Interviewer: The target is a HIT domain-containing protein from the Microgenomates group: MEDNCIFCKIVKNEIPSYKVYEDDLFLAFLDIKPLNPGNSLLIPKDHYRWVYEVPNFGAYWQVAQKIALATIKSLNADSISFVTLGHDVPHAHIRIIPRFQNDSHADSIDFKATQEINSDQMAKIAQKTALQIIN

The starting design is a 65-residue minibinder: MTEQEKVDALYEIFKDTFAEVLRSPGKERKRLMRISLDNARVRMKERGLAESHLERMVRQLEAAQ

The two are predicted to dock like this:
Amino acid sequence: MEDNCIFCKIVKNEIPSYKVYEDDLFLAFLDIKPLNPGNSLLIPKDHYRWVYEVPNFGAYWQVAQKIALATIKSLNADSISFVTLGHDVPHAHIRIIPRFQNDSHADSIDFKATQEINSDQMAKIAQKTALQIIN
Amino acid sequence: MTEQEKVDALYEIFKDTFAEVLRSPGKERKRLMRISLDNARVRMKERGLAESHLERMVRQLEAAQ
């Protein structure tokens, strides 16, 4: 855990989040600046800088798969884009981005094309997605 | 909005999702309840409401099962 890391603070419940998934190793929550509705971030609870440094790498991506499938169901998305940029917050995170046929991202991801979703809808999305996860 | 009106509005939002969590299989129910309570706490905090309202709401929903 790093005291100055915003994701470590989310893991410690010092910063609130809209949680989608939690186990002993991993936490997923909605991005508060989502690129599409249901866009989530999956992080290790321990502080690793990069996704490829996470020791349980296979388990990490298996959880990403579960969340992706649940997000398709909960948002009625056409597909999921997985992105591991990692330059904004220095804590490993997988971006799980639902895609829709006519979304504003075309053939790519426009990281400036964020959407504002109110807190009630964010909570509903998080709860609905969490309920769809098959373990 | 009055405090009671805020509580009533949150109850309407929570009741269906908590009812679904309570119907979930035993080992998934515990995980989902933790997630649901954490999410509900965020909404309570945003509205300036004490967590005691959440605890009361959950007890009411559990009793109604």
């Amino acid at each position: 855990m790093e005291d100055n890391c915003i994701f470590c603070k989310i893991v410690k419940n010092e910063i609130p989040s809209y949680k989608v998934y939690e186990d002993d190793l991993f936490l997923a929550f909605l991005d508060i600046k989502p690129l599409n509705p249901g866009n989530s971030l999956l992080i290790p609870k321990d502080h690793y800088r990069w996704v490829y440094e996470v020791p349980n790498f296979g388990a990490y991506w298996q959880v990403a798969q579960k969340i992706a499938l649940a997000t398709i169901k909960s948002l009625n998305a056409d597909s999921i884009s997985f992105v591991t940029l990692g330059h904004d917050v220095p804590h490993a995170h997988i971006r799980i981005i639902p895609r829709f046929q006519n979304d504003s991202h075309a053939d790519s991801i426009d990281f400036k094309a964020t959407q504002e979703i109110n807190s009630d809808q964010m909570a509903k999305i998080a709860q609905k997605t969490a309920l769809q996860i098959i373990n | 909005m009055t405090e009671q009106e805020k509580v009533d509005a949150l109850y309407e939002i929570f009741k269906d999702t908590f009812a679904e969590v309570l119907r979930s299989p035993g080992k998934e129910r515990k995980r989902l309840m933790r997630i649901s309570l954490d999410n509900a706490r965020v909404r309570m905090k945003e509205r300036g409401l004490a967590e005691s309202h959440l605890e009361r709401m959950v007890r009411q929903l559990e009793a109604a099962q």

Where do they meet?

Designer: Two binder helices lie against a target helix carrying Asp120, Ala123, Gln127 and Leu131. The second also covers the target's loop and strand from Pro16 to Glu22. All structures and outcomes here are computed, not measured, so any effect on binding is a prediction.

Interviewer: What happens with p.Glu20His and p.Arg31Thr in the binder?

Designer: Glu20, on helix 1, rests against target Leu131, while Arg31, on helix 2, grazes target Tyr21, Ile133 and their neighbours. The design is inferior by the score. It has no reliable placement on the target, and I can't separate the two changes.

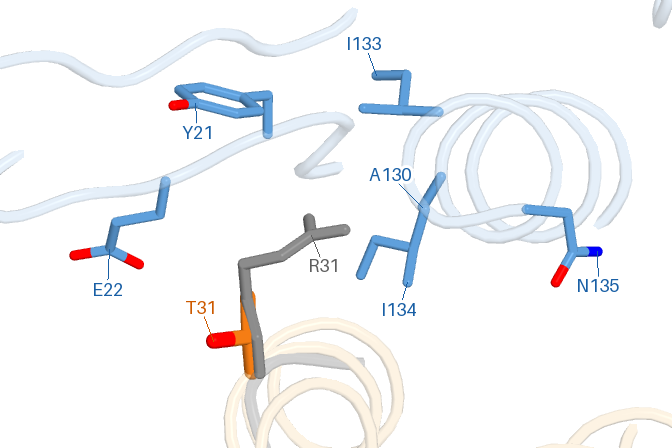
Binder change p.Arg31Thr is shown with the old side chain gray, the new one orange, and target residues including Tyr21, Glu22 and Ile133 blue. The close-ups each come from a single predicted structure, whose polar contacts are dashed; the text counts only contacts that most of the models share.

Interviewer: And p.Glu46Phe?

Designer: Glu46, on helix 2, hydrogen-bonds to target Tyr18 and Ser119. By the score, phenylalanine is inferior. Its placement is uncertain, but the ring cannot make those bonds, which may explain the loss.

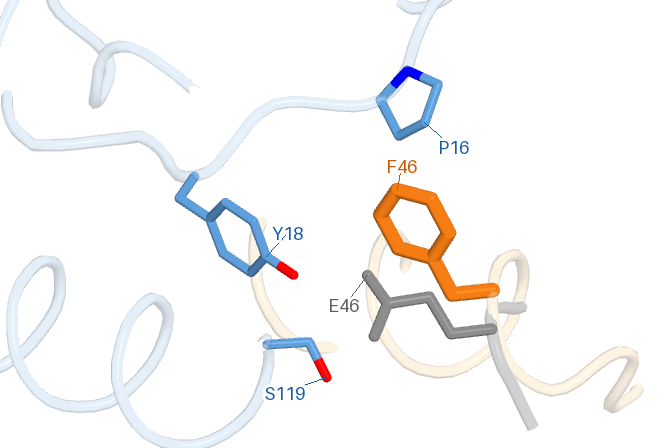
Binder change p.Glu46Phe appears with target Pro16, Tyr18 and Ser119.

Interviewer: What about p.Arg31Val with p.Asp38Ile?

Designer: Arg31 touches the target only lightly. Asp38, on helix 2, forms a salt bridge with target Lys19, though near the like-charged target Glu22. This design is far inferior by the score, with no dependable binding geometry. Losing the bridge could matter, but neither change is isolated.

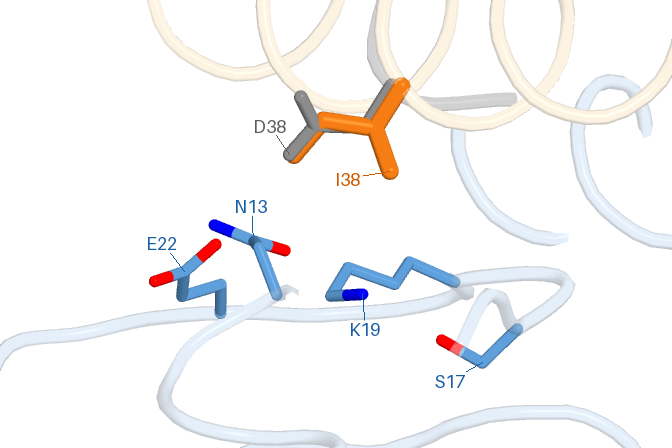
Binder change p.Asp38Ile appears with target Ser17, Lys19 and Glu22.

Interviewer: How does p.Ser36Ala fare?

Designer: Ser36, on helix 2, hydrogen-bonds to target Gln127. The design is about level with the start by the score, so serine stays. Alanine only brushes Gln127, suggesting that this bond contributes little.

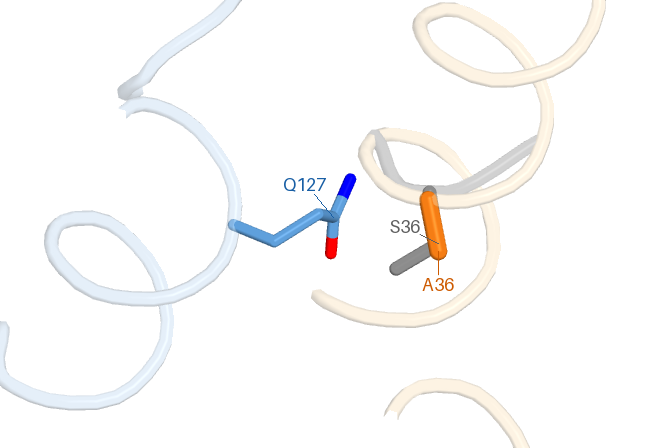
Binder change p.Ser36Ala is drawn beside target Gln127.

Interviewer: And p.Ile35Arg?

Designer: Ile35, on helix 2, nestles against target Lys19 and Tyr21. Arginine is far inferior by the score and leaves the binder's position unresolved. A long, positive side chain probably fits poorly between a lysine and an aromatic ring.

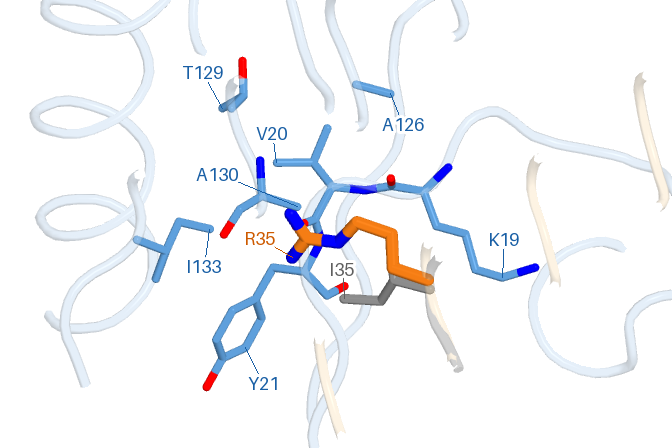
Binder change p.Ile35Arg is overlaid on the earlier design's pose, near target Lys19, Tyr21 and Ala130.

Interviewer: What comes of p.Glu20Trp with p.Arg31Asp?

Designer: These again replace the contact with target Leu131 and the light touches around target Tyr21. The pair is far inferior by the score, and no trustworthy arrangement emerges. Aspartate might repel target Glu22, or tryptophan might be too bulky.

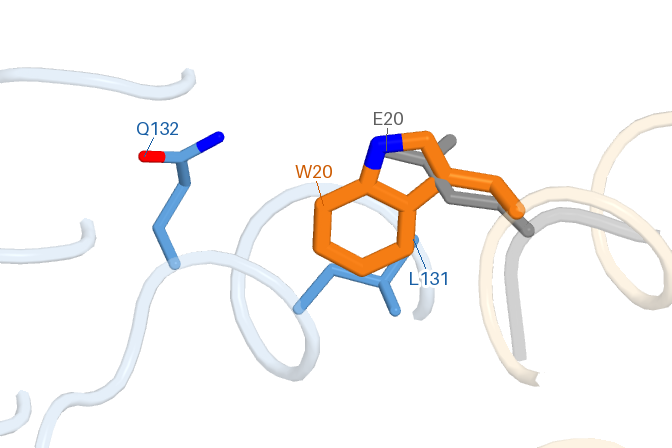
Binder change p.Glu20Trp is overlaid on the earlier design's pose, beside target Leu131 and Gln132.

Interviewer: And p.Asn39Glu with p.Arg47Gly?

Designer: Both sit on helix 2. Asn39 lies against target Tyr18 and hydrogen-bonds to the backbone of target Lys19, while Arg47 forms a salt bridge with target Asp120. By the score, the design is far inferior. Its contacts are uncertain, and either change could be responsible, since glutamate alters hydrogen bonding and glycine tends to loosen helices.

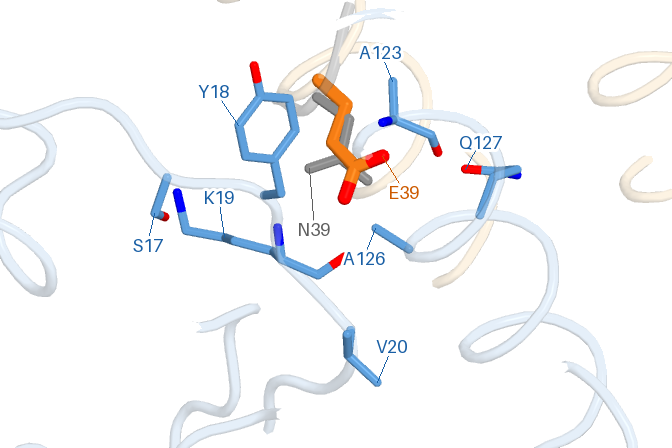
Binder change p.Asn39Glu is overlaid on the earlier design's pose, among target Tyr18, Lys19 and Gln127.

Interviewer: What does p.Asn39Phe do?

Designer: It removes the amide that bonds to the target's Lys19 backbone. The result is far inferior by the score, without a reliable placement. The ring offers no equivalent bond and may lack room.

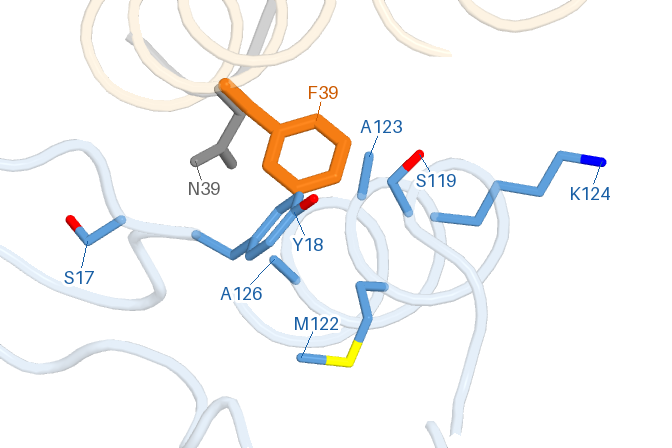
Binder change p.Asn39Phe is overlaid on the earlier design's pose, near target Tyr18, Met122 and Ala123.

Interviewer: And p.Asn39Glu alone?

Designer: This replaces the same backbone partner but keeps binder Arg47. It too is far inferior by the score, so glutamate needs no help from glycine to cause a large loss. The geometry is unsettled, but extra length and charge are plausible causes.

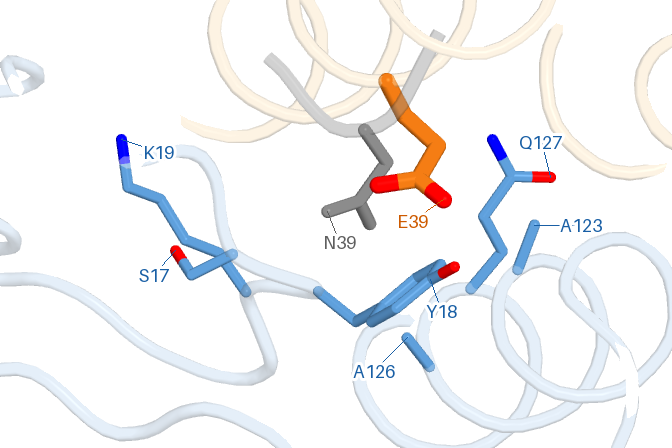
Binder change p.Asn39Glu appears with target Tyr18, Lys19 and Gln127.

Interviewer: What about p.Asn39Asp?

Designer: Aspartate nearly matches the shape of the asparagine lying against target Tyr18 and Lys19. By the score it is far inferior, again with no clear placement. Since size hardly changes, I infer that the site needs a hydrogen-bond donor, disfavors negative charge, or both.

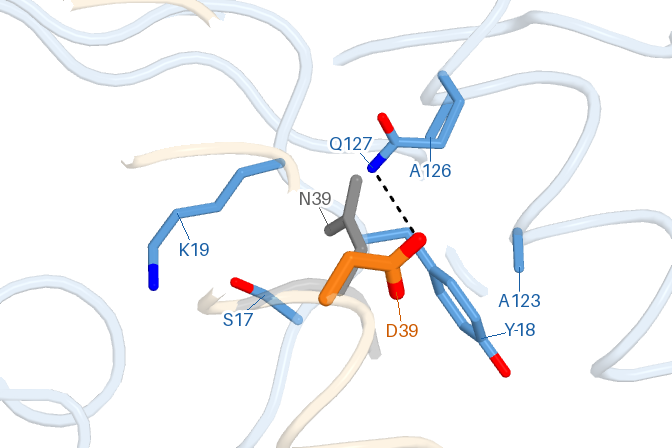
Binder change p.Asn39Asp appears with target Tyr18, Lys19 and Ala123.

Interviewer: How do p.Ala9Leu and p.Thr17Ser do together?

Designer: Both are on helix 1, where Ala9 has no lasting target contact and Thr17 leans on target Gln127. This design is far superior by the score and becomes the best design so far, carrying both changes forward. Ser17 still touches Gln127 and now hydrogen-bonds to it, as does binder Asn39, while binder Arg43 loses its packing against target Asp120. Leu9 makes no persistent target contact. Serine may let Gln127 settle among polar partners, and leucine may support the binder's fold, but neither can take sole credit.

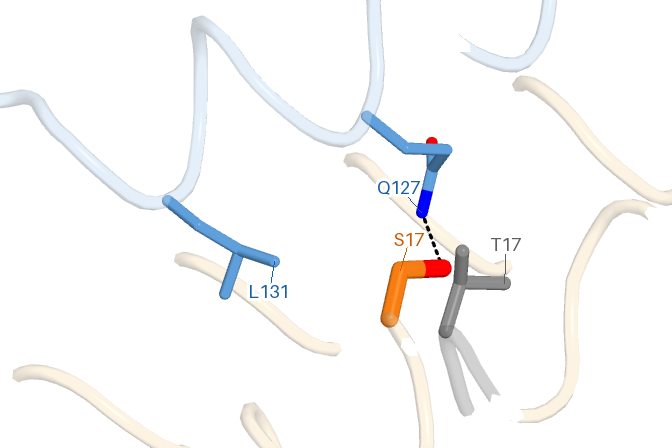
Binder change p.Thr17Ser is drawn with target Gln127 and Leu131.

Interviewer: On that background, what does p.Glu20Phe do?

Designer: Glu20 rests on target Leu131. Phenylalanine is inferior by the score, although it keeps that contact. Binder Arg34 and Ile35 gain packing against target Glu22, but binder Glu28 loses its bond to target Asn135, and binder Leu32 leaves target Ala130. The ring may shift that end of the interface.

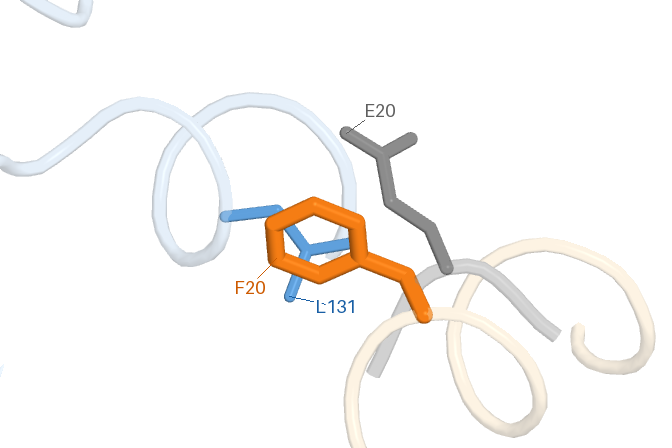
Binder change p.Glu20Phe is drawn beside target Leu131.

Interviewer: And p.Phe14Glu?

Designer: Phe14, on helix 1, presses against target Gln127. The design is far inferior by the score. Glutamate finds no steady target partner, and despite some gains along helix 2, binder Asn39 loses its bond to Gln127. The ring probably helps hold that glutamine in position.

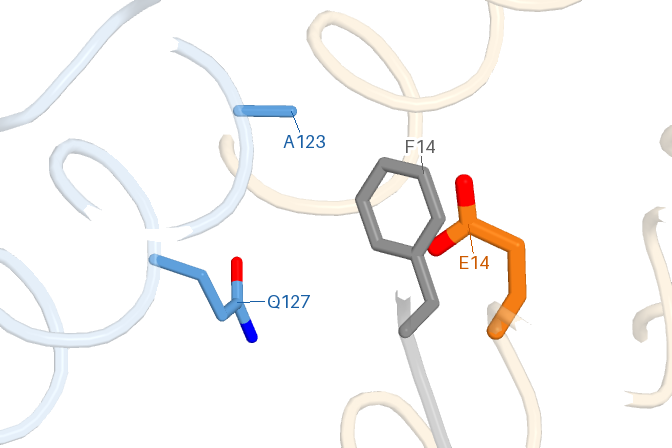
Binder change p.Phe14Glu appears with target Ala123 and Gln127.

Interviewer: What about p.Ser36Tyr?

Designer: Ser36 has its hydrogen bond to target Gln127. By the score, tyrosine is far inferior. It lies against Gln127 and bonds to its backbone, but binder Ser17 loses its packing there, and binder Ile13 loses target Asp120 and Lys124. As alanine is tolerated in the starting design, the likely trouble is bulk pushing helix 1 away.

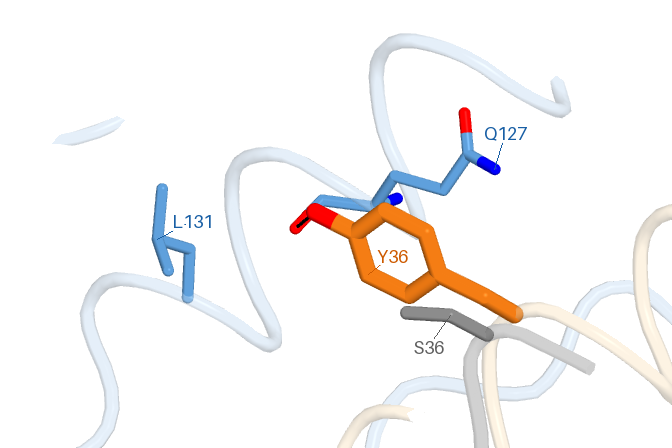
Binder change p.Ser36Tyr appears with target Gln127 and Leu131.

Interviewer: How does p.Asn39His fare?

Designer: Asn39 now links the target's Lys19 backbone and Gln127 through hydrogen bonds. Histidine is far inferior by the score and yields no convincing placement. It can donate and accept such bonds, but its ring presumably presents them at unsuitable angles.

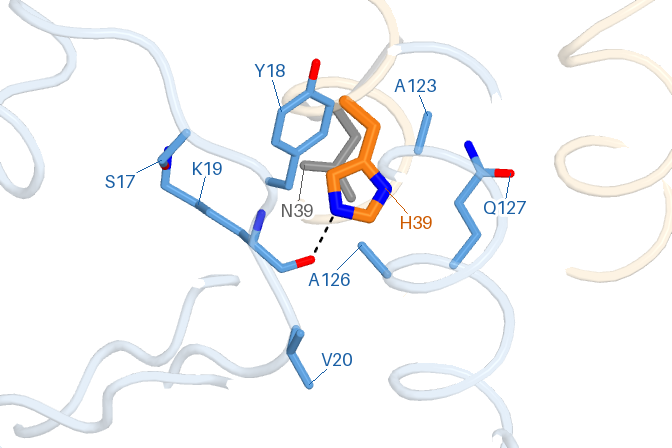
Binder change p.Asn39His is drawn among target Tyr18, Lys19 and Gln127.

Interviewer: And p.Asn39Phe on this background?

Designer: It replaces that same link between target Lys19 and Gln127. Once more, the design is far inferior by the score. Its contacts cannot be read reliably, but the result fits a need for a small, neutral amide.

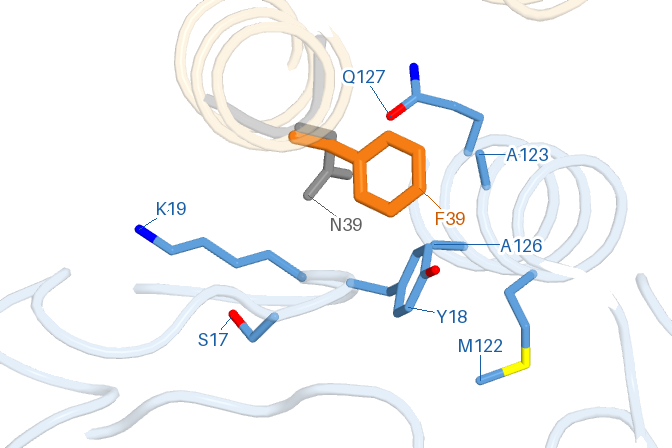
Binder change p.Asn39Phe is overlaid on the earlier design's pose, among target Tyr18, Lys19 and Gln127.

Interviewer: What happens with p.Arg47Gln?

Designer: Arg47 forms a salt bridge with target Asp120. Glutamine is superior by the score and joins the best design so far. It has no steady target contact itself, but binder Phe14 gains target Ala123, and binder Val42 and Glu46 engage target Tyr18. The helices may settle more comfortably, though the contacts don't show why giving up the bridge helps.

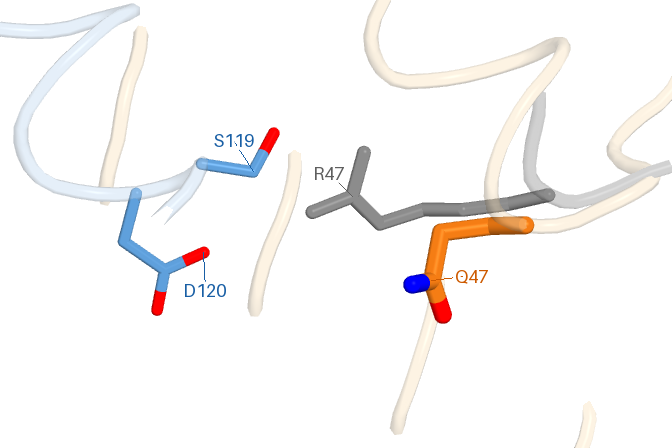
Binder change p.Arg47Gln appears with target Ser119 and Asp120.

Interviewer: And p.Arg43Trp?

Designer: Arg43, on helix 2, also pairs its charge with target Asp120. By the score, this design is superior, and the change is kept. Tryptophan spreads across target Tyr18, Ser119 and Ala123 and hydrogen-bonds to Asp120. Binder Glu12 also gains a salt bridge to target Lys124, and binder Ile13 reaches target Ala123. The indole probably suits this spot by combining a broad surface with a hydrogen-bond donor.

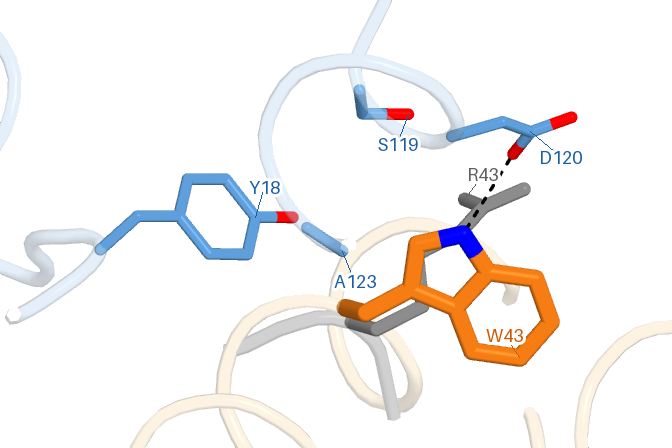
Binder change p.Arg43Trp is drawn with target Tyr18, Ser119, Asp120 and Ala123.

Interviewer: What about p.Phe14Val?

Designer: Phe14 now covers target Ala123 and Gln127. Valine is far inferior by the score. It keeps no stable target contact, and the links from binder Glu12 to target Lys124 and binder Asn39 to target Gln127 disappear. With glutamate also losing here, the position seems to need the ring's reach as well as its hydrophobicity.

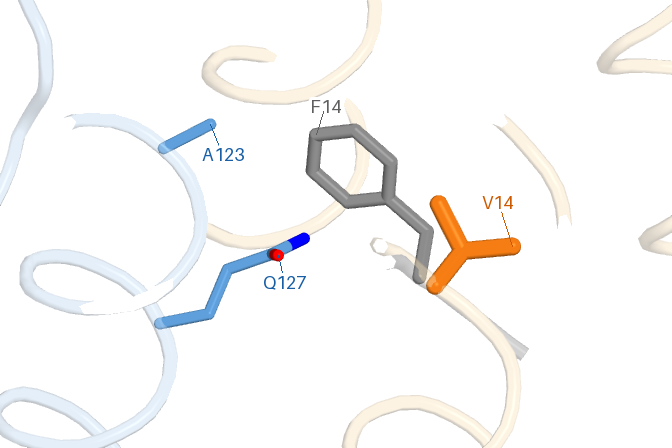
Binder change p.Phe14Val appears with target Ala123 and Gln127.

Interviewer: Which design is best overall?

Designer: The one carrying p.Ala9Leu, p.Thr17Ser, p.Arg43Trp and p.Arg47Gln. It is far superior to the start by the score, and its interface is predicted with confidence.

Its sequence is: MTEQEKVDLLYEIFKDSFAEVLRSPGKERKRLMRISLDNARVWMKEQGLAESHLERMVRQLEAAQ

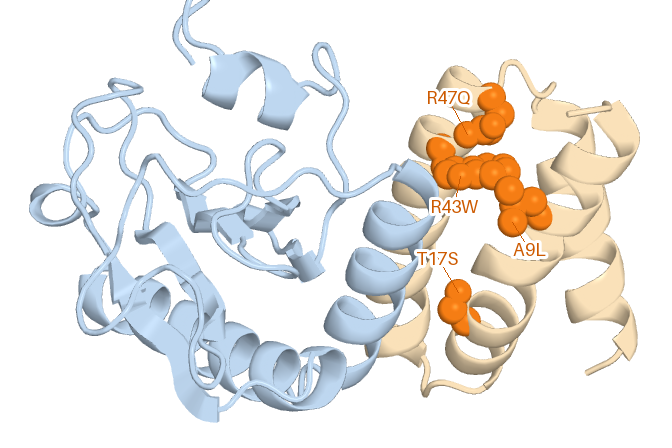
The whole final complex shows the target in pale blue and the binder in pale orange, with side chains that differ from the start as orange spheres.

Interviewer: So what does this target want from a binder?

Designer: The predictions favor a compact polar centre surrounded by close packing. Binder Asn39 joins the target's Lys19 backbone to Gln127, and acidic or ring-shaped replacements all fare poorly. Around that glutamine, they favor a binder with an aromatic ring at 14, a small residue at 36, and Ser17, whose benefit is seen only together with Leu9.

Along binder helix 2, they favor hydrophobic Ile35 against target Lys19 and Tyr21, broad Trp43 over target Tyr18 and Ala123, hydrogen-bonding Glu46, and neutral glutamine over arginine at 47. Keeping binder Arg31 and Asp38 looks prudent, though that evidence comes only from paired changes.

In the binder, the predictions argue against arginine at 35, bulk at 36, a small or acidic residue at 14, and phenylalanine at 20 or 46.